The target is the molybdopterin synthase sulfur carrier subunit from Chloroflexota.

Target sequence: MNLTVKLFATLKDKAQANQLVLELEQQLPTVQDLLSQIVVQNPSLASSMKSILVAVNHEFAFSEQILGPNDDIAIFPPVSGG

Starting nanobody sequence: ELQLVESGGGLVQAGGSLTVSCAASGFTFSKHIMGWSRQAPGKERELVAGIGVDGNTLYADTVKGRFTISRDNAKNTLYLQMNSLKPEDTAMYYCARYHLSQDDSDFVLYWGQGTQVTVSG

Structure prediction before any mutation:
């Protein structure tokens, strides 16, 4: 399944992109599957994945939540640096 | 224009309760993810609680079970009910709006001016 993830704040700088397109093996991928694949494809984001928030269709998402190909997916830090 | 105005802070004894509020204006409140953050003297600002458009919530581990975030979209108001307060909860509490648009002019994490909560004990 192909998913598009919007990046915000310092994540854009670390990835040098404002969004990522990810290809997941699973037919019913979870948020956890997505975050794992983000680190695989973008090692520069690995340290950020421990403290980020995930929003799916403008709601905070859980690691077990199933993702669809048309979901609006955003990852962002919980606070800006200041 | 966009404004976030926190209120309801004050001095409270350890074990006590307090509700802080955030009045929002200048944007469509009901369409935005909102949150509360706090900053203690000499510490970095930290997320306390967040609430999604449909009311799904998250909490920092340090406040789970004691704090409750809520929103009233009819009043454009965000709330944080704080129970079983500890001296470690002493901080300036800030209302936050997350604007998750990738239009360069629209990506802003907005903060209010804060309301001070002081827990003595």
């Amino acid at each position: 399944m192909n998913l598009t993830v919007k990046l915000f704040a310092t994540l854009k700088d670390k990835a040098q992109a404002n969004q990522l397109v990810l290809e997941l093996e699973q037919q019913l991928p979870t948020v956890q599957d997505l975050l794992s694949q983000i680190v695989v494809q973008n090692p520069s984001l690995a340290s950020s994945m421990k403290s980020i928030l995930v929003a799916v269709n403008h709601e905070f998402a859980f690691s077990e939540q199933i993702l669809g190909p048309n979901d609006d997916i955003a990852i962002f830090p919980p606070v800006s640096g200041g | 224009e966009l404004q976030l105005v926190e209120s309801g802070g004050g001095l409270v004894q350890a074990g006590g309760s307090l509700t802080v509020s955030c009045a929002a204006s200048g944007f469509t409140f009901s369409k935005h993810i909102m949150g509360w953050s706090r900053q203690a003297p000499g510490k970095e600002r930290e997320l306390v609680a967040g609430i999604g458009v449909d009311g799904n919530t998250l909490y920092a581990d340090t406040v789970k079970g004691r704090f409750t975030i809520s929103r009233d979209n009819a009043k454009n108001t965000l709330y944080l009910q704080m129970n079983s307060l500890k001296p470690e909860d002493t901080a300036m509490y800030y209302c936050a709006r997350y604007h998750l648009s990738q239009d360069d002019s629209d990506f802003v994490l907005y903060w209010g001016q804060g309301t001070q909560v002081t827990v003595s004990g």

All structures and binding outcomes here are computed predictions, and none has been checked by experiment.

Mutant 1 has histidine in place of Tyr98, a residue in the binder's CDR3 that rests against target Phe76 and Pro78 and hydrogen-bonds to the Pro78 backbone. Entry His98, predicted effect: unfavorable for binding. No reliable bound structure emerges, so the cause is uncertain, but the smaller, more polar ring may suit this nonpolar patch less well.

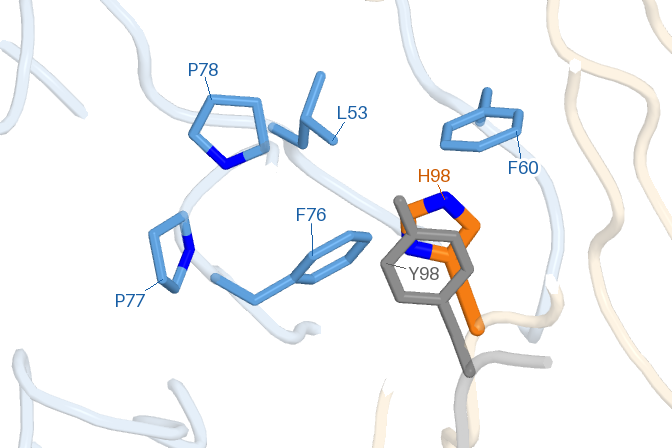
Histidine (orange) in place of binder Tyr98 (gray), with target Phe76, Pro77 and Pro78 (blue). Each close-up shows one of several predicted models, with close polar atoms joined by dashes; the text counts only contacts that most of the models share.

Mutant 2 has tryptophan in place of Asn56 in CDR2. The asparagine touches target Glu59 and hydrogen-bonds to the backbone of target Phe60. Judged against the parent sequence, this mutant's predicted hold on the target is looser. Its placement is too uncertain to read contacts from, though the indole may simply be too bulky here.

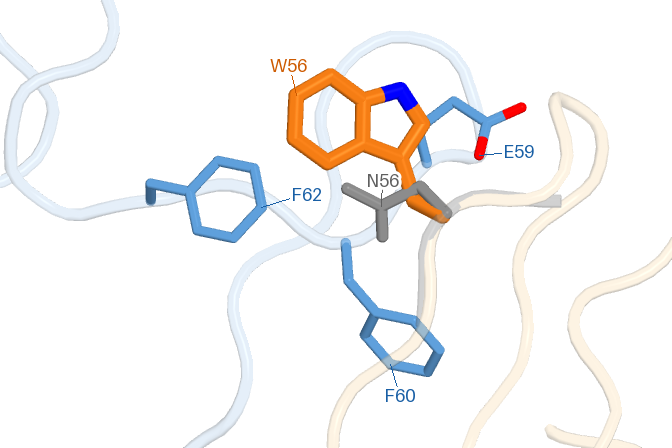
Tryptophan in place of binder Asn56, laid onto the parent's pose beside target Glu59, Phe60 and Phe62.

Mutant 3 has arginine in place of Asp54 in CDR2. The aspartate's backbone hydrogen-bonds to target Glu59, and the two negative side chains lie close together. Relative to the parent sequence, the change is predicted to strengthen the association. Arg54 keeps the backbone bond, forms a salt bridge with Glu59 and hydrogen-bonds to the backbone of target Asn57. Relief of charge repulsion is the likely benefit. Arg54 joins the parent sequence.

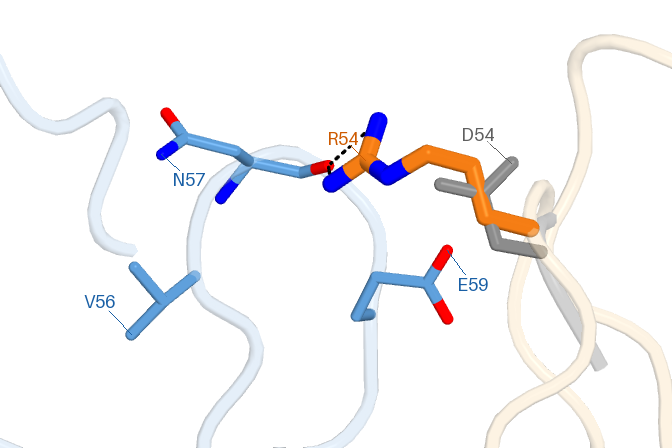
Arginine in place of binder Asp54, with target Val56, Asn57 and Glu59.

Mutant 4 has valine in place of Leu100 and threonine in place of Asp104, both in CDR3. The leucine nestles against target Phe8, Ala74 and Phe76, and its backbone hydrogen-bonds to target Lys6. The aspartate has no lasting contact. Entry Val100 with Thr104, predicted effect: strongly unfavorable for binding. Val100 touches only Phe8, and Thr104 stays free of the target. Lost nonpolar contact is a plausible cause, but this mutant cannot separate the two changes.

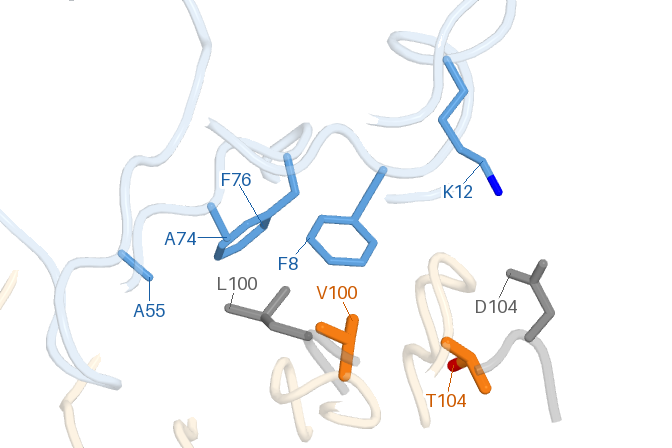
Valine and threonine in place of binder Leu100 and Asp104, with target Phe8, Lys12, Ala74 and Phe76.

Mutant 5 has glutamine in place of Asn56 and phenylalanine in place of Tyr98. In the parent, Asn56 contacts target Glu59, while Tyr98 touches target Phe76 and hydrogen-bonds to the backbone of target Pro78. Judged against the parent sequence, the modelled hold is looser. Gln56 hydrogen-bonds to target Glu59 and Phe60. Phe98 lies against target Leu53, Phe60 and Phe76 but has no hydroxyl to offer Pro78. That missing bond may matter, although either change could be responsible.

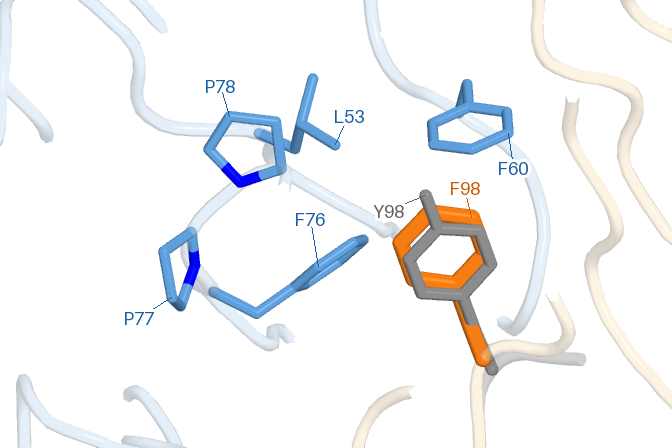
Phenylalanine in place of binder Tyr98, with target Leu53, Phe60, Phe76 and Pro78.

Mutant 6 has leucine in place of Val108, a CDR3 residue touching target Phe8. Relative to the parent sequence, the change strengthens the computed association. Leu108 still meets Phe8 and now reaches target Phe76 and Pro77, so the longer side chain probably buries more of this hydrophobic surface. Leu108 is carried forward alongside Arg54.

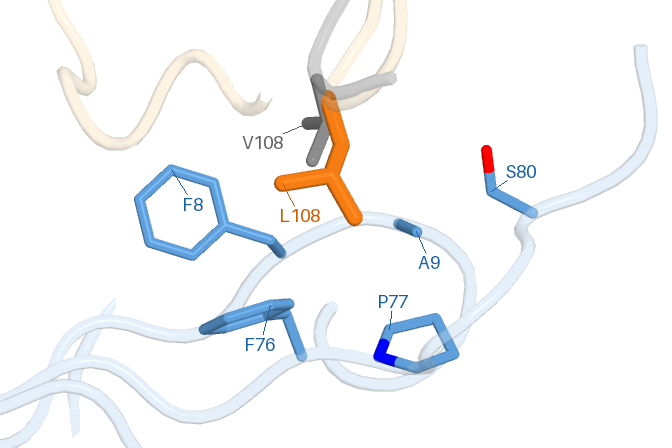
Leucine in place of binder Val108, with target Phe8, Phe76 and Pro77.

Mutant 7 has asparagine in place of Leu100 and aspartate in place of Ser101. The leucine covers target Phe8, Ala74 and Phe76, while the serine only grazes Phe8. Entry Asn100 with Asp101, predicted effect: strongly unfavorable for binding. The binder shifts, leaving Asn100 without a stable contact and Asp101 against target His58. Binder Asp106 gains a salt bridge to target Lys12, but binder Gln102 lets go of target Lys6, Leu7 and Phe8. Together, the polar changes seem to unseat CDR3 from the nonpolar patch.

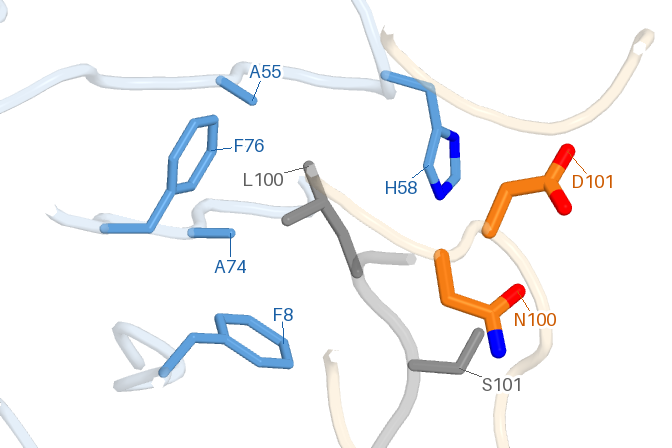
Asparagine and aspartate in place of binder Leu100 and Ser101, with target Phe8, His58 and Phe76.

Mutant 8 has alanine in place of Gln102 in CDR3. The glutamine lies along target Lys6, Phe8 and Asn18, and hydrogen-bonds to target Gln19 and the backbones of target Leu7 and Asn18. Judged against the parent sequence, the expected hold is looser. Ala102 merely brushes Lys6 and Phe8. A methyl group has neither the reach nor the amide for those hydrogen bonds, which likely explains the loss.

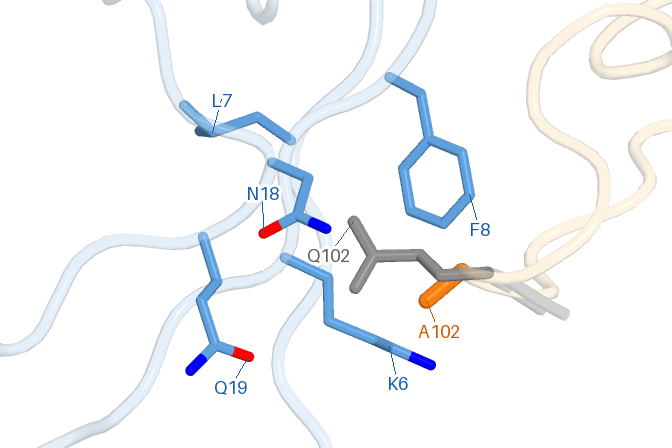
Alanine in place of binder Gln102, with target Lys6, Leu7, Phe8, Asn18 and Gln19.

Mutant 9 has aspartate in place of Leu100, the residue seated on target Phe8, Ala74 and Phe76. Relative to the parent sequence, the change greatly weakens the predicted association. Asp100 finds no steady partner, and binder Gln102 loses its bonds to the target backbone. Burying a carboxylate against nonpolar groups is costly, so the loop probably pulls away.

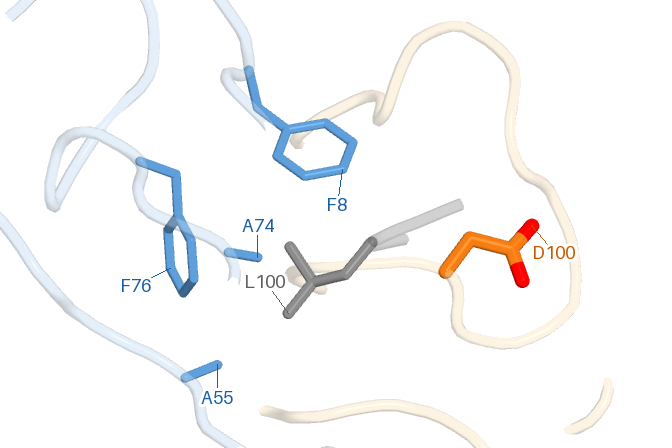
Aspartate in place of binder Leu100, with target Phe8, Ala55, Ala74 and Phe76.

Mutant 10 has methionine in place of Ser101, which makes glancing contact with target Phe8. Entry Met101, predicted effect: neutral for binding. Methionine also just skims Phe8, suggesting that its extra length finds little to engage. The parent sequence keeps serine.

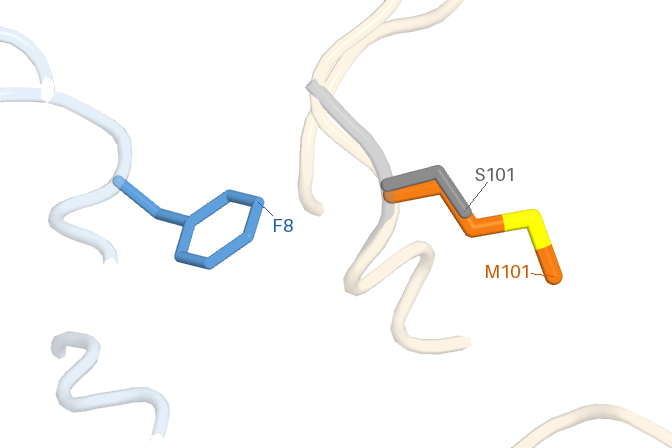
Methionine in place of binder Ser101, with target Phe8.

Mutant 11 has valine in place of Leu100, this time alone. The leucine touches target Phe8, Ala74 and Phe76 and bonds through its backbone to target Lys6. Judged against the parent sequence, the predicted hold is far looser. Val100 touches the same nonpolar residues, but the Lys6 bond disappears and binder Leu108 loses target Phe8, Phe76 and Pro77. The shorter, beta-branched side chain may distort how the loop sits. The threonine of mutant 4 is therefore not needed for a large loss.

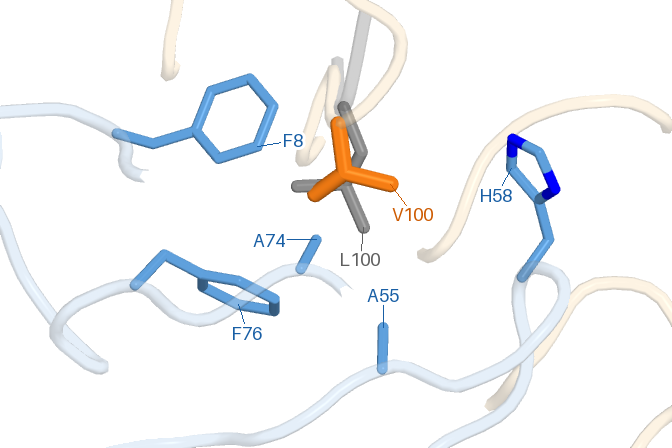
Valine in place of binder Leu100, with target Phe8, Ala74 and Phe76.

Mutant 12 has lysine in place of Arg54, which forms a salt bridge with target Glu59 and bonds to the backbone of target Asn57. Relative to the parent sequence, the modelled association is essentially unaltered. Lys54 still touches Glu59 and bonds to it through the backbone, but lacks the salt bridge and the Asn57 bond. This suggests that mutant 3 gains mainly by replacing a repelling charge, with arginine's particular bonds secondary. Arg54 stays.

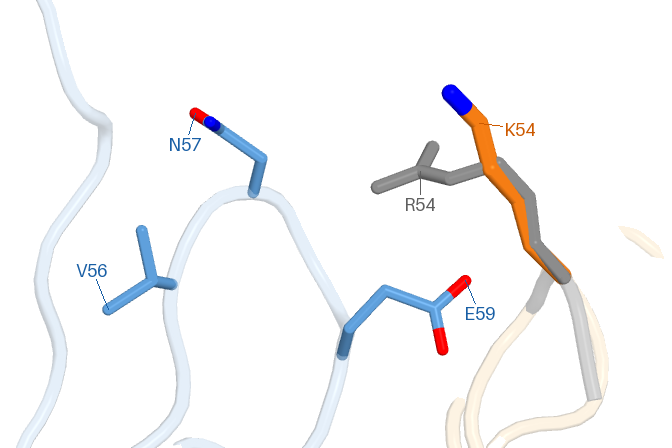
Lysine in place of binder Arg54, with target Val56, Asn57 and Glu59.

Mutant 13 has aspartate in place of Leu109, a CDR3 residue leaning on Val79 and Ser80 in the target's C-terminal tail. Entry Asp109, predicted effect: neutral for binding. The aspartate gives up Val79 and hydrogen-bonds to the side chain and backbone of Ser80, while binder Arg45 and Trp111 pick up Val79. These contacts plausibly offset the lost one. The change is not kept.

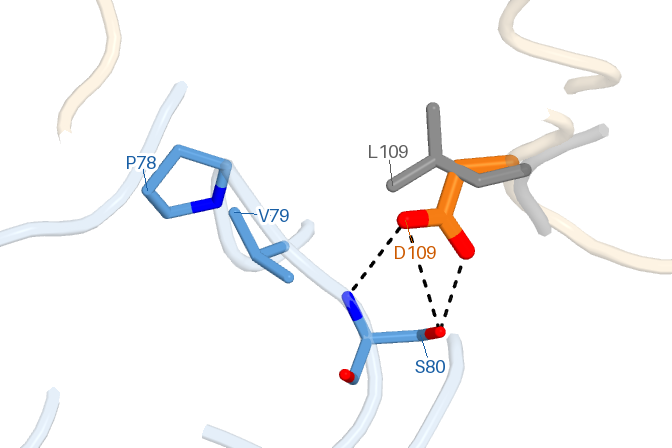
Aspartate in place of binder Leu109, with target Pro78, Val79 and Ser80.

Mutant 14 has phenylalanine in place of Leu100, whose target partners are Lys6, Phe8, Ala74 and Phe76. Judged against the parent sequence, the computed hold is far looser. The ring keeps the nonpolar partners, but the backbone bond to Lys6 goes, as do the bonds from binder Gln102 to target Leu7 and Asn18. Hydrophobicity alone appears insufficient, and the larger ring probably displaces the neighboring backbone.

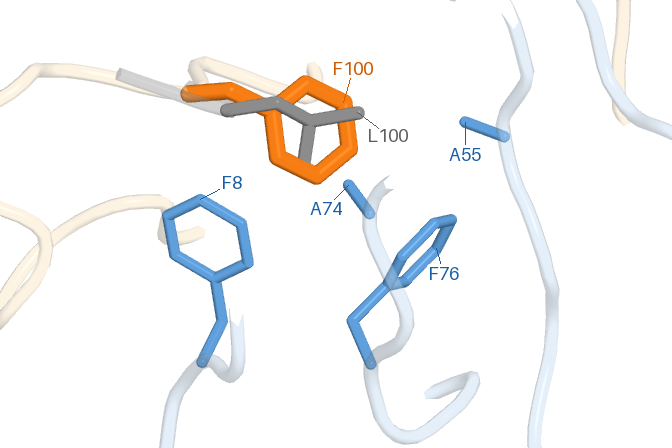
Phenylalanine in place of binder Leu100, with target Phe8, Ala55, Ala74 and Phe76.

Mutant 15 has isoleucine in place of Leu109, which contacts target Val79 and Ser80. Relative to the parent sequence, the change leaves the predicted association about the same. Ile109 touches the same residues, so this site seems tolerant of side-chain shape. Leu109 remains.

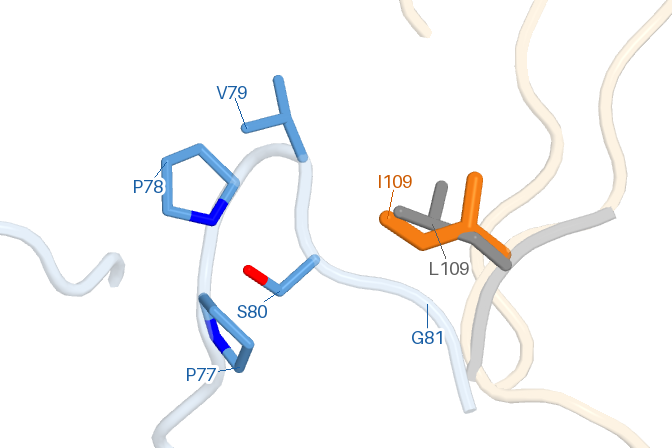
Isoleucine in place of binder Leu109, with target Pro78, Val79 and Ser80.

Mutant 16 has glycine in place of Asn56 in CDR2 and aspartate in place of Phe107 in CDR3. The asparagine lies against target Glu59 and Phe60, its backbone bonded to Glu59, while Phe107 has no persistent contact in this parent. Entry Gly56 with Asp107, predicted effect: favorable for binding. Gly56 keeps the backbone bond, binder Val53 regains its own to Glu59, and Asp107 stays off the target. Glycine may let CDR2 settle more comfortably, but the contacts do not clearly explain the gain, and neither change is tested alone. Both are kept.

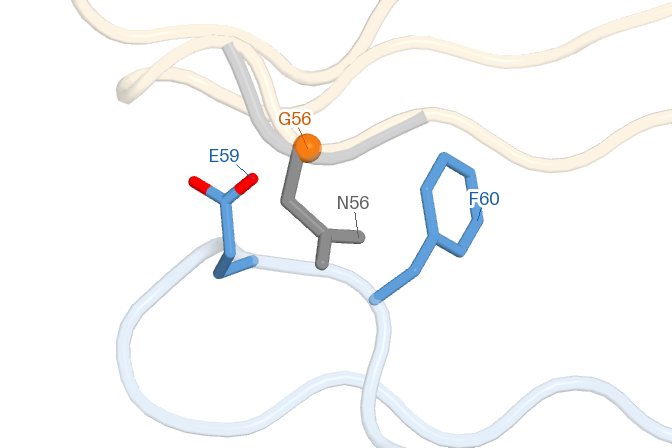
Glycine in place of binder Asn56, with target Glu59 and Phe60.

The best design overall is mutant 16, which differs from the start by Arg54, Gly56, Asp107 and Leu108. It is predicted to bind far better than the starting nanobody, and its interface is modelled with confidence.

Final sequence: ELQLVESGGGLVQAGGSLTVSCAASGFTFSKHIMGWSRQAPGKERELVAGIGVRGGTLYADTVKGRFTISRDNAKNTLYLQMNSLKPEDTAMYYCARYHLSQDDSDDLLYWGQGTQVTVSG

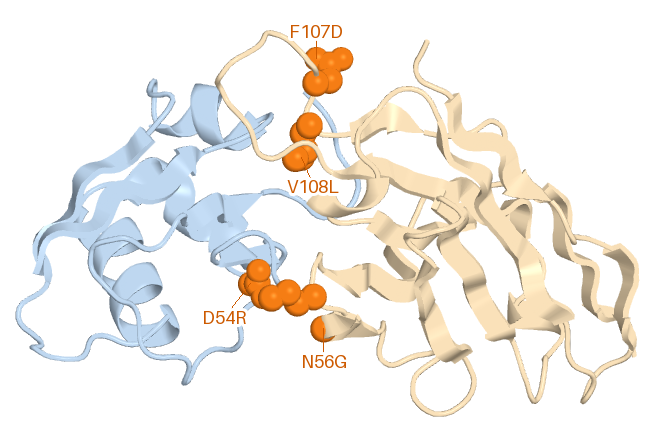
The whole final complex, with the target pale blue, the binder pale orange and side chains that differ from the start as orange spheres.

The predictions favor a binder whose CDR3 closely fits the target's nonpolar surface around Phe8, Ala74 and Phe76 through Pro78. Binder position 100 is the most demanding of those tested and wants leucine, since smaller, aromatic, polar and charged replacements all appear in far poorer mutants. Leucine at binder position 108 extends the nonpolar cover. Binder Tyr98 and Gln102 add hydrogen bonds to the target backbone, and shortening either is disfavored.

In CDR2, the predictions favor arginine or lysine at position 54, where a negative charge beside target Glu59 is best avoided. Position 56 does poorly with tryptophan and well with glycine, at least when paired with Asp107. Binder positions 101 and 109 tolerate the single changes tried, but none of those brings a predicted gain in binding.